A phenylalanine in a loop is the landmark of this site on a PH domain-containing protein from Cyanobacteriota, where it lies alongside a helical surface bearing tryptophans and charged side chains. The binder is a nanobody (VHH). All structures and outcomes described here are computed predictions rather than measurements.

The target, possibly one domain of the full protein: MPTNEERYRKWVNHVRNRIAEEPRQKAWVIEKECWKLIDLAIDPICSDEKVKRMLTLILDDSDMQLLEELSPFDEGDISQASLLVRKVKTRLISDLQG

The starting design: QVQLQESGGGLVQAGGSLRLSCTYSGQSYTILITGWFRQAPGKERETVATISWDGSRIQYADAVKGRFTISRDNAKDTVYLEMNSLKPEDTAVYYCASLAIGSDGDLSLNWGQGTQVTVSS

The predicted pose of the binder on its target:
């Protein structure tokens, strides 16, 4: 079974390929892919446990606890989720250079 | 801006079927997740079903499992809720809502205006 690190590297490569498909839209592609990832983790009905485990590579325990409390259908929760997306985006941008 | 429009509601006898549609319109948005919700008079709004942007992850509230089906048709920019074996307890206003991200990176939660479903005995 793939490790969390292997899953994360596959996700980074996926984003790299998406950027290559729309190179003039790099910032937009990065934003969309980070939100898609977080969305898979915060939906209390549709959450993806593999994505949650992978996110522990980036997010600390308090961030992960916050994820468990958020809903993608609550406007206030969306603002809080943006803080987590920023952490994921920062890590992704660093790793896209590698 | 993404706008959502529900359709397909109405009056149906218990045991009957309805299909609700939620159609997106607008410019330069990507839909991340769509849900169907319902609110009966005097009750809090509750989640009925959700579907991820690629349609690969679908969930249902326990009360509707096995009777309702959510699906997505990307060519028509529409999410459906197919409701079978309807019960009087399913009577409610049904709303669709979508979380979308715009080309400017802004996130928005968008709600339809609702469609009435009434199930009579």

Numbering runs sequentially along each chain, without an antibody scheme. Each candidate modifies the baseline, the best design so far, and is compared with it.

The L32Y change in CDR1 is predicted to diminish binding. The binder's Leu32 rests against target Trp35 and Lys36. Tyrosine may be too bulky there, but the candidate cannot be placed reliably, so its contacts are unknown.

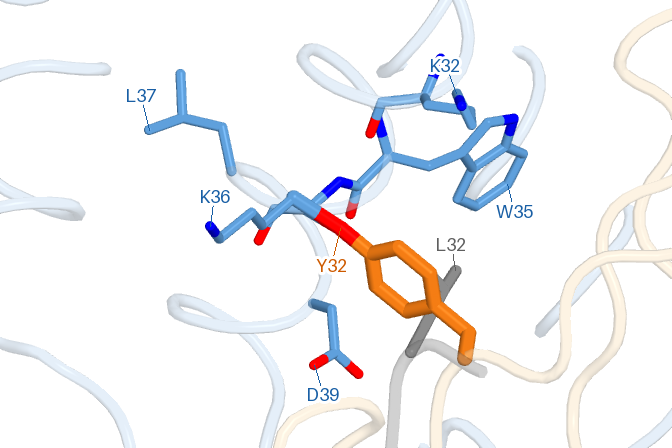
L32Y near target Trp35 and Lys36, with the old side chain in gray, the new one in orange and target residues in blue. Only one of the repeated predictions is pictured each time, with dashes for its possible hydrogen bonds; a bond that most other predictions lack is treated as absent in the text.

With A97F/S103R in CDR3, computed binding goes down. In the baseline, Ala97 touches target Phe73 and Ser103 touches target Trp28. Both replacements are much larger, but without a dependable model of the complex neither can be singled out.

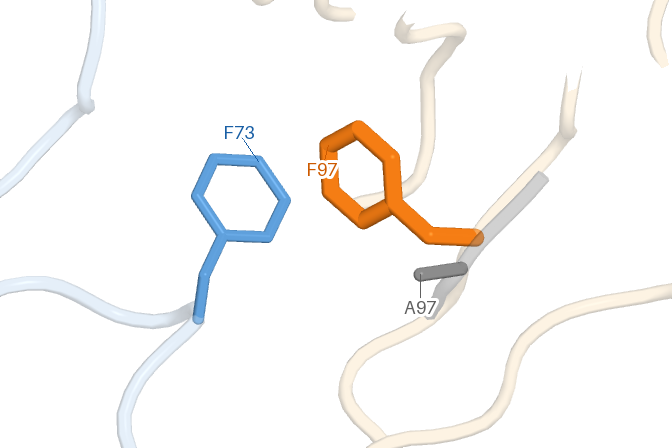
A97F beside target Phe73.

The CDR3 candidate L99T/S103R is predicted to bind more tightly and becomes the baseline. Thr99 keeps leucine's contacts with target Pro72 and Ile78, while Arg103 stays against target Trp28 and reaches Gln25 with a hydrogen bond. The backbone of binder Ile33 also gains a hydrogen bond to target Asp39. These polar additions may explain the gain, though the credit cannot be divided between the changes.

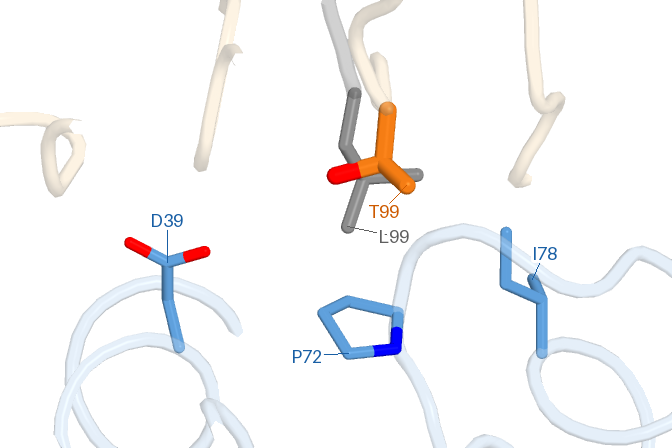
L99T with target Asp39, Pro72 and Ile78.

L107M in CDR3 leaves computed binding about the same and is not kept. Methionine, similarly hydrophobic, lies against target Trp35 and Ile78 as leucine does. Nearby, target Asp39 switches its hydrogen bond from the binder's Ile33 backbone to Thr99, with no evident net benefit.

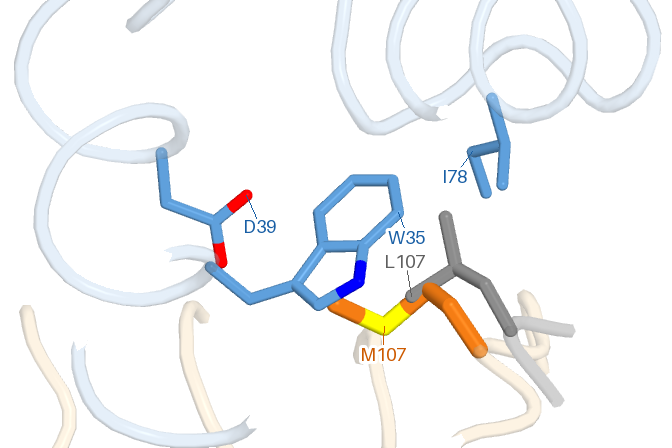
L107M with target Trp35, Asp39 and Ile78.

I101E in CDR3 is predicted to diminish binding sharply. Ile101 nestles among target Trp28, Glu31 and Trp35, and the glutamate version yields no trustworthy arrangement. It probably sacrifices hydrophobic contact with the tryptophans while bringing a negative charge toward Glu31.

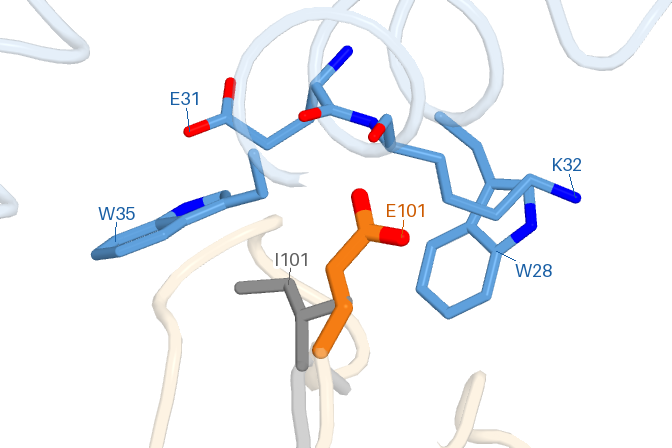
I101E among target Trp28, Glu31, Lys32 and Trp35.

Computed binding goes up with L107Y, which is carried forward. Tyr107 preserves the contacts with target Trp35 and Ile78 and also meets Asp39, forming a hydrogen bond with it. That aspartate again trades the binder's Ile33 backbone for Thr99 as a partner. Since the same trade accompanies methionine without benefit, tyrosine's own ring and hydroxyl are the likelier source of the gain.

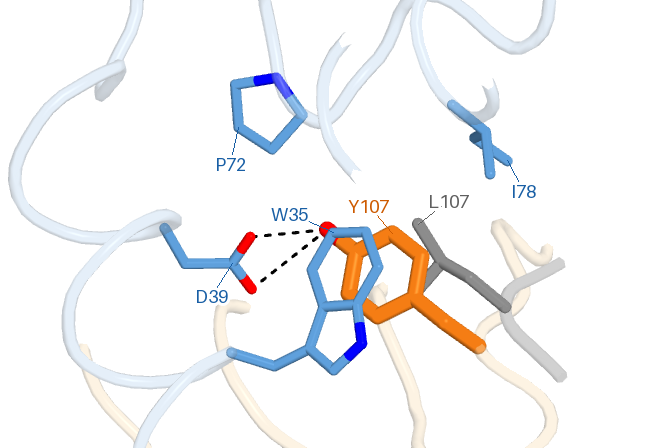
L107Y with target Trp35, Asp39, Pro72 and Ile78.

The I33V candidate, altered in CDR1, is predicted to bind more weakly. Valine retains isoleucine's contacts with target Asp39 and Phe73, and adds Pro72 and a backbone hydrogen bond to Asp39. The cost may lie elsewhere: binder Tyr107 loses its hydrogen bond to that aspartate, and binder Thr47 and Ile101 part from target Ile45 and Lys32, respectively.

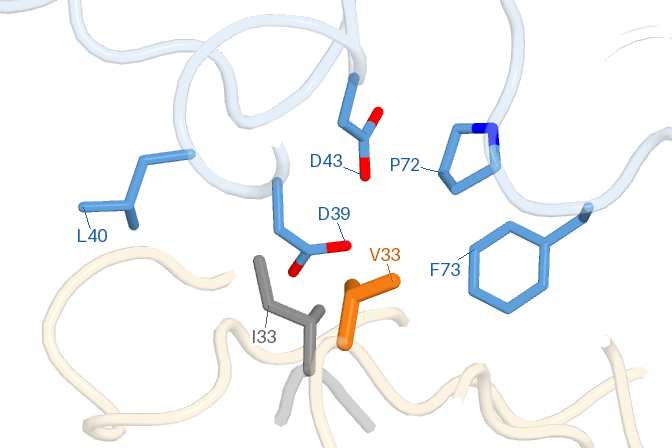
I33V near target Asp39, Pro72 and Phe73.

G35R/A97L, spanning CDR1 and CDR3, sends computed binding steeply down. Binder Gly35 grazes target Phe73, and Ala97 sits against it. These small residues may leave room for the ring that larger ones would fill, although the candidate's placement is uncertain and neither change is tested alone.

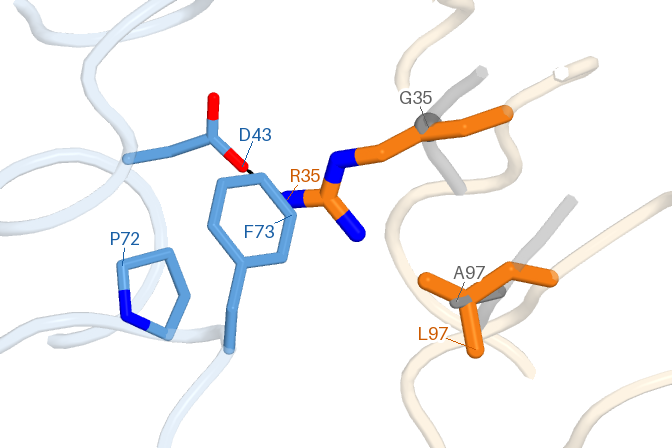
G35R/A97L with target Asp43, Pro72 and Phe73.

T99A in CDR3 is predicted to diminish binding. Thr99 hydrogen-bonds to target Asp39 and touches Pro72, whereas alanine only brushes Asp39. Binder Leu32 also loses contact with target Trp35. Alanine seems to lack both the hydroxyl and the reach that serve this spot.

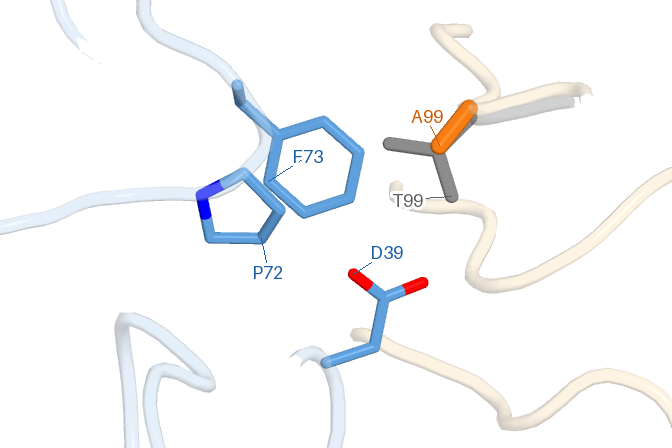
T99A near target Asp39, Pro72 and Phe73.

With L109F in CDR3, the nanobody is predicted to bind far more weakly. Phenylalanine keeps leucine's contacts with target Phe73, Asp74 and Glu75 and adds Ile78, while binder Thr50 loses touch with Phe73. The contacts do not explain so large a drop.

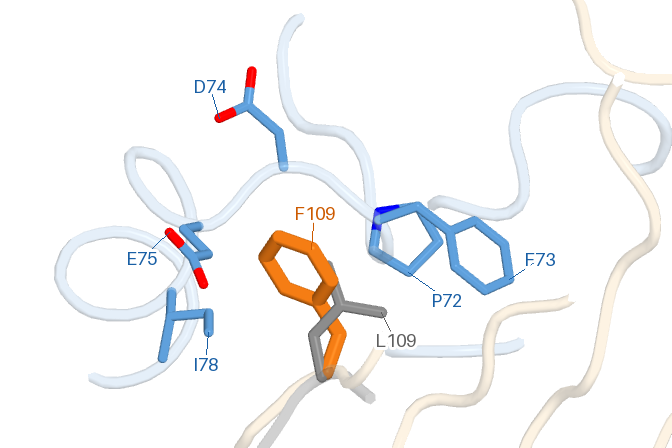
L109F beside target Phe73, Asp74, Glu75 and Ile78.

Computed binding goes down for I101G/G102Y in CDR3. Ile101 lies against target Trp28, Glu31, Lys32 and Trp35, but glycine scarcely reaches the tryptophans, and the new Tyr102 only skims this patch. The hydrogen bond from binder Thr99 to target Asp39 also disappears. A ring next door apparently cannot replace isoleucine, though the two effects are not separated.

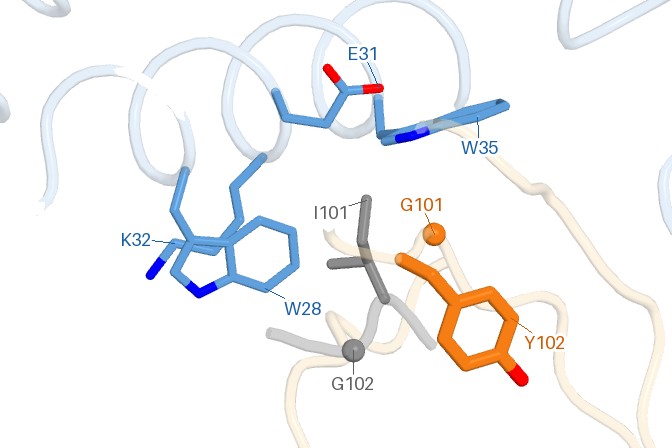
I101G/G102Y with target Trp28, Glu31, Lys32 and Trp35.

I33D in CDR1 is predicted to diminish binding greatly. Aspartate still touches target Phe73 but puts a negative charge close to Asp39, where isoleucine offers an uncharged surface. Binder Thr99 also loses its hold on target Asp39 and Pro72. Repulsion between the carboxylates is a plausible cause.

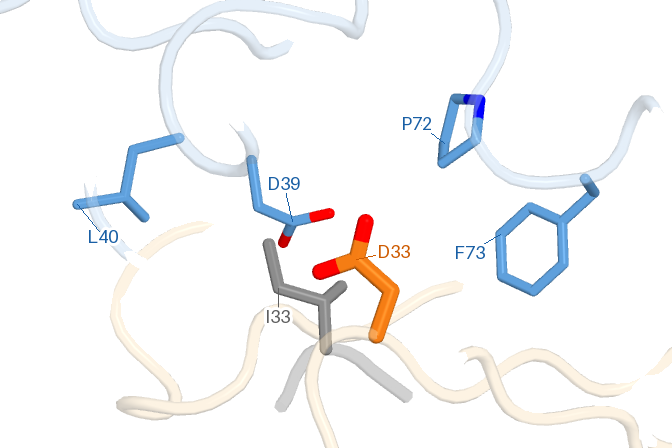
I33D near target Asp39, Pro72 and Phe73.

The I33Y/Y107L candidate is predicted to bind much more weakly. No reliable complex emerges. Leucine cannot supply Tyr107's hydrogen bond to target Asp39, and tyrosine may crowd the space Ile33 occupies beside target Asp39 and Phe73, so both changes could contribute.

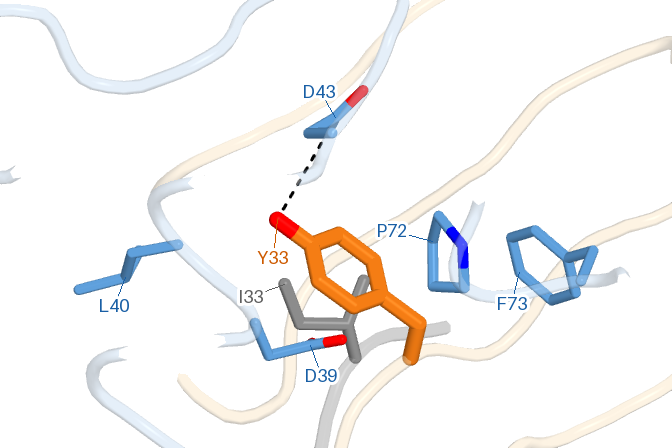
I33Y near target Asp39, Asp43 and Phe73.

For G102R/Y107L in CDR3, computed binding goes down. Arg102, like glycine, makes only glancing contact with target Trp28. Leu107 still meets target Trp35 and Ile78, but the hydrogen bonds from binder positions 107 and 99 to Asp39 give way to backbone bonds from Ile33 and Trp53. Losing tyrosine probably matters, given the earlier result for L107Y alone.

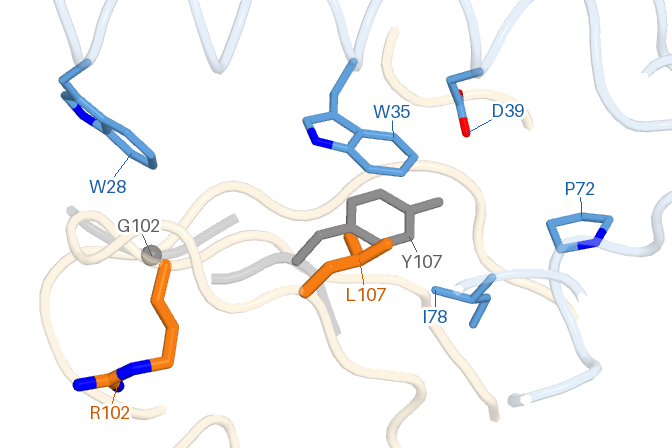
G102R/Y107L with target Trp28, Trp35, Asp39 and Ile78.

A97F/G105Y in CDR3 is predicted to diminish binding. Tyr105 settles against target Trp28 and Glu31, where glycine hardly reaches Glu31. Phe97 keeps alanine's contact with target Phe73, but binder Ile33 and Thr50 lose that ring as binder Arg45 gains it. Disruption around Phe73 may outweigh the added contacts, although neither change is isolated.

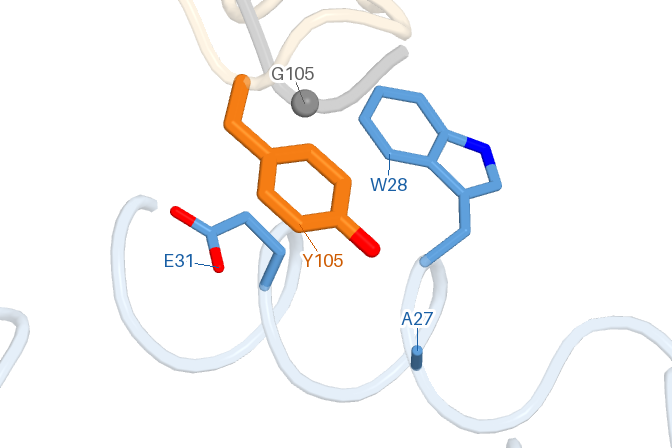
G105Y beside target Ala27, Trp28 and Glu31.

R57Y in CDR2 is predicted to boost binding and joins the baseline. Arg57 lies on target Leu40 and Asp48, forms a salt bridge with Asp48 and hydrogen-bonds to the backbones of Cys46 and Ser47. Tyrosine gives up the salt bridge and the Ser47 bond, keeps the rest and adds contact with target Asp43. A rigid ring may fit this loop better than a flexible charged chain.

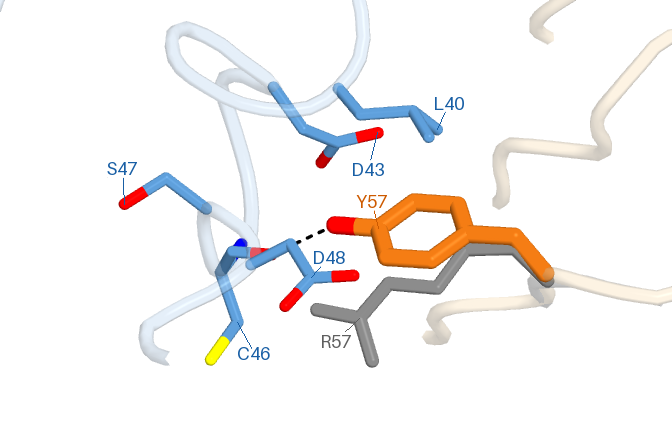
R57Y with target Leu40, Asp43, Cys46, Ser47 and Asp48.

The best design overall carries R57Y/L99T/S103R/L107Y. Its interface is modelled with confidence, and it is predicted to bind far more tightly than the starting nanobody.

Its sequence: QVQLQESGGGLVQAGGSLRLSCTYSGQSYTILITGWFRQAPGKERETVATISWDGSYIQYADAVKGRFTISRDNAKDTVYLEMNSLKPEDTAVYYCASTAIGRDGDYSLNWGQGTQVTVSS

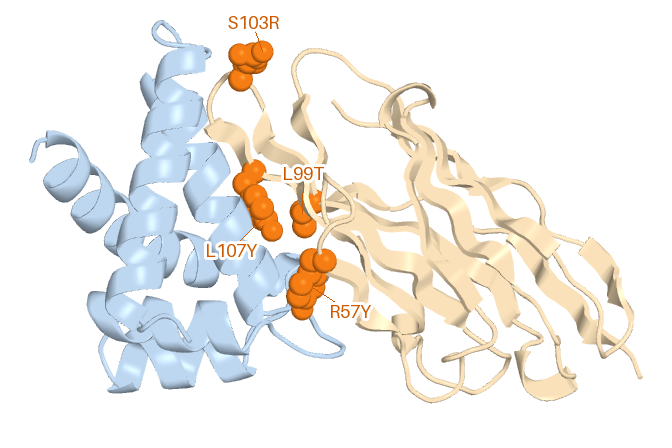
The whole final complex, with the target in pale blue, the binder in pale orange and side chains that differ from the start as orange spheres.

The predictions favor a binder that offers target Asp39 neutral hydrogen-bond donors while covering the hydrophobic surface around it. Binder Tyr107 does both, supported by the hydroxyl of Thr99. Isoleucine is preferred at binder position 33, beside target Asp39 and Phe73, and at 101, against the target helix. Toward the edges, Tyr57 suits the region around target Cys46. Arg103, introduced only in paired changes, rests on target Trp28 and forms a salt bridge with Glu22 in the final model.

Around target Phe73, the predictions favor keeping binder Leu109 and, on the evidence of paired changes, the small Gly35 and Ala97. They argue against acidic side chains at binder positions 33 and 101, trimming Ile33 or Thr99, and the aromatic replacements tried at 32 and 109.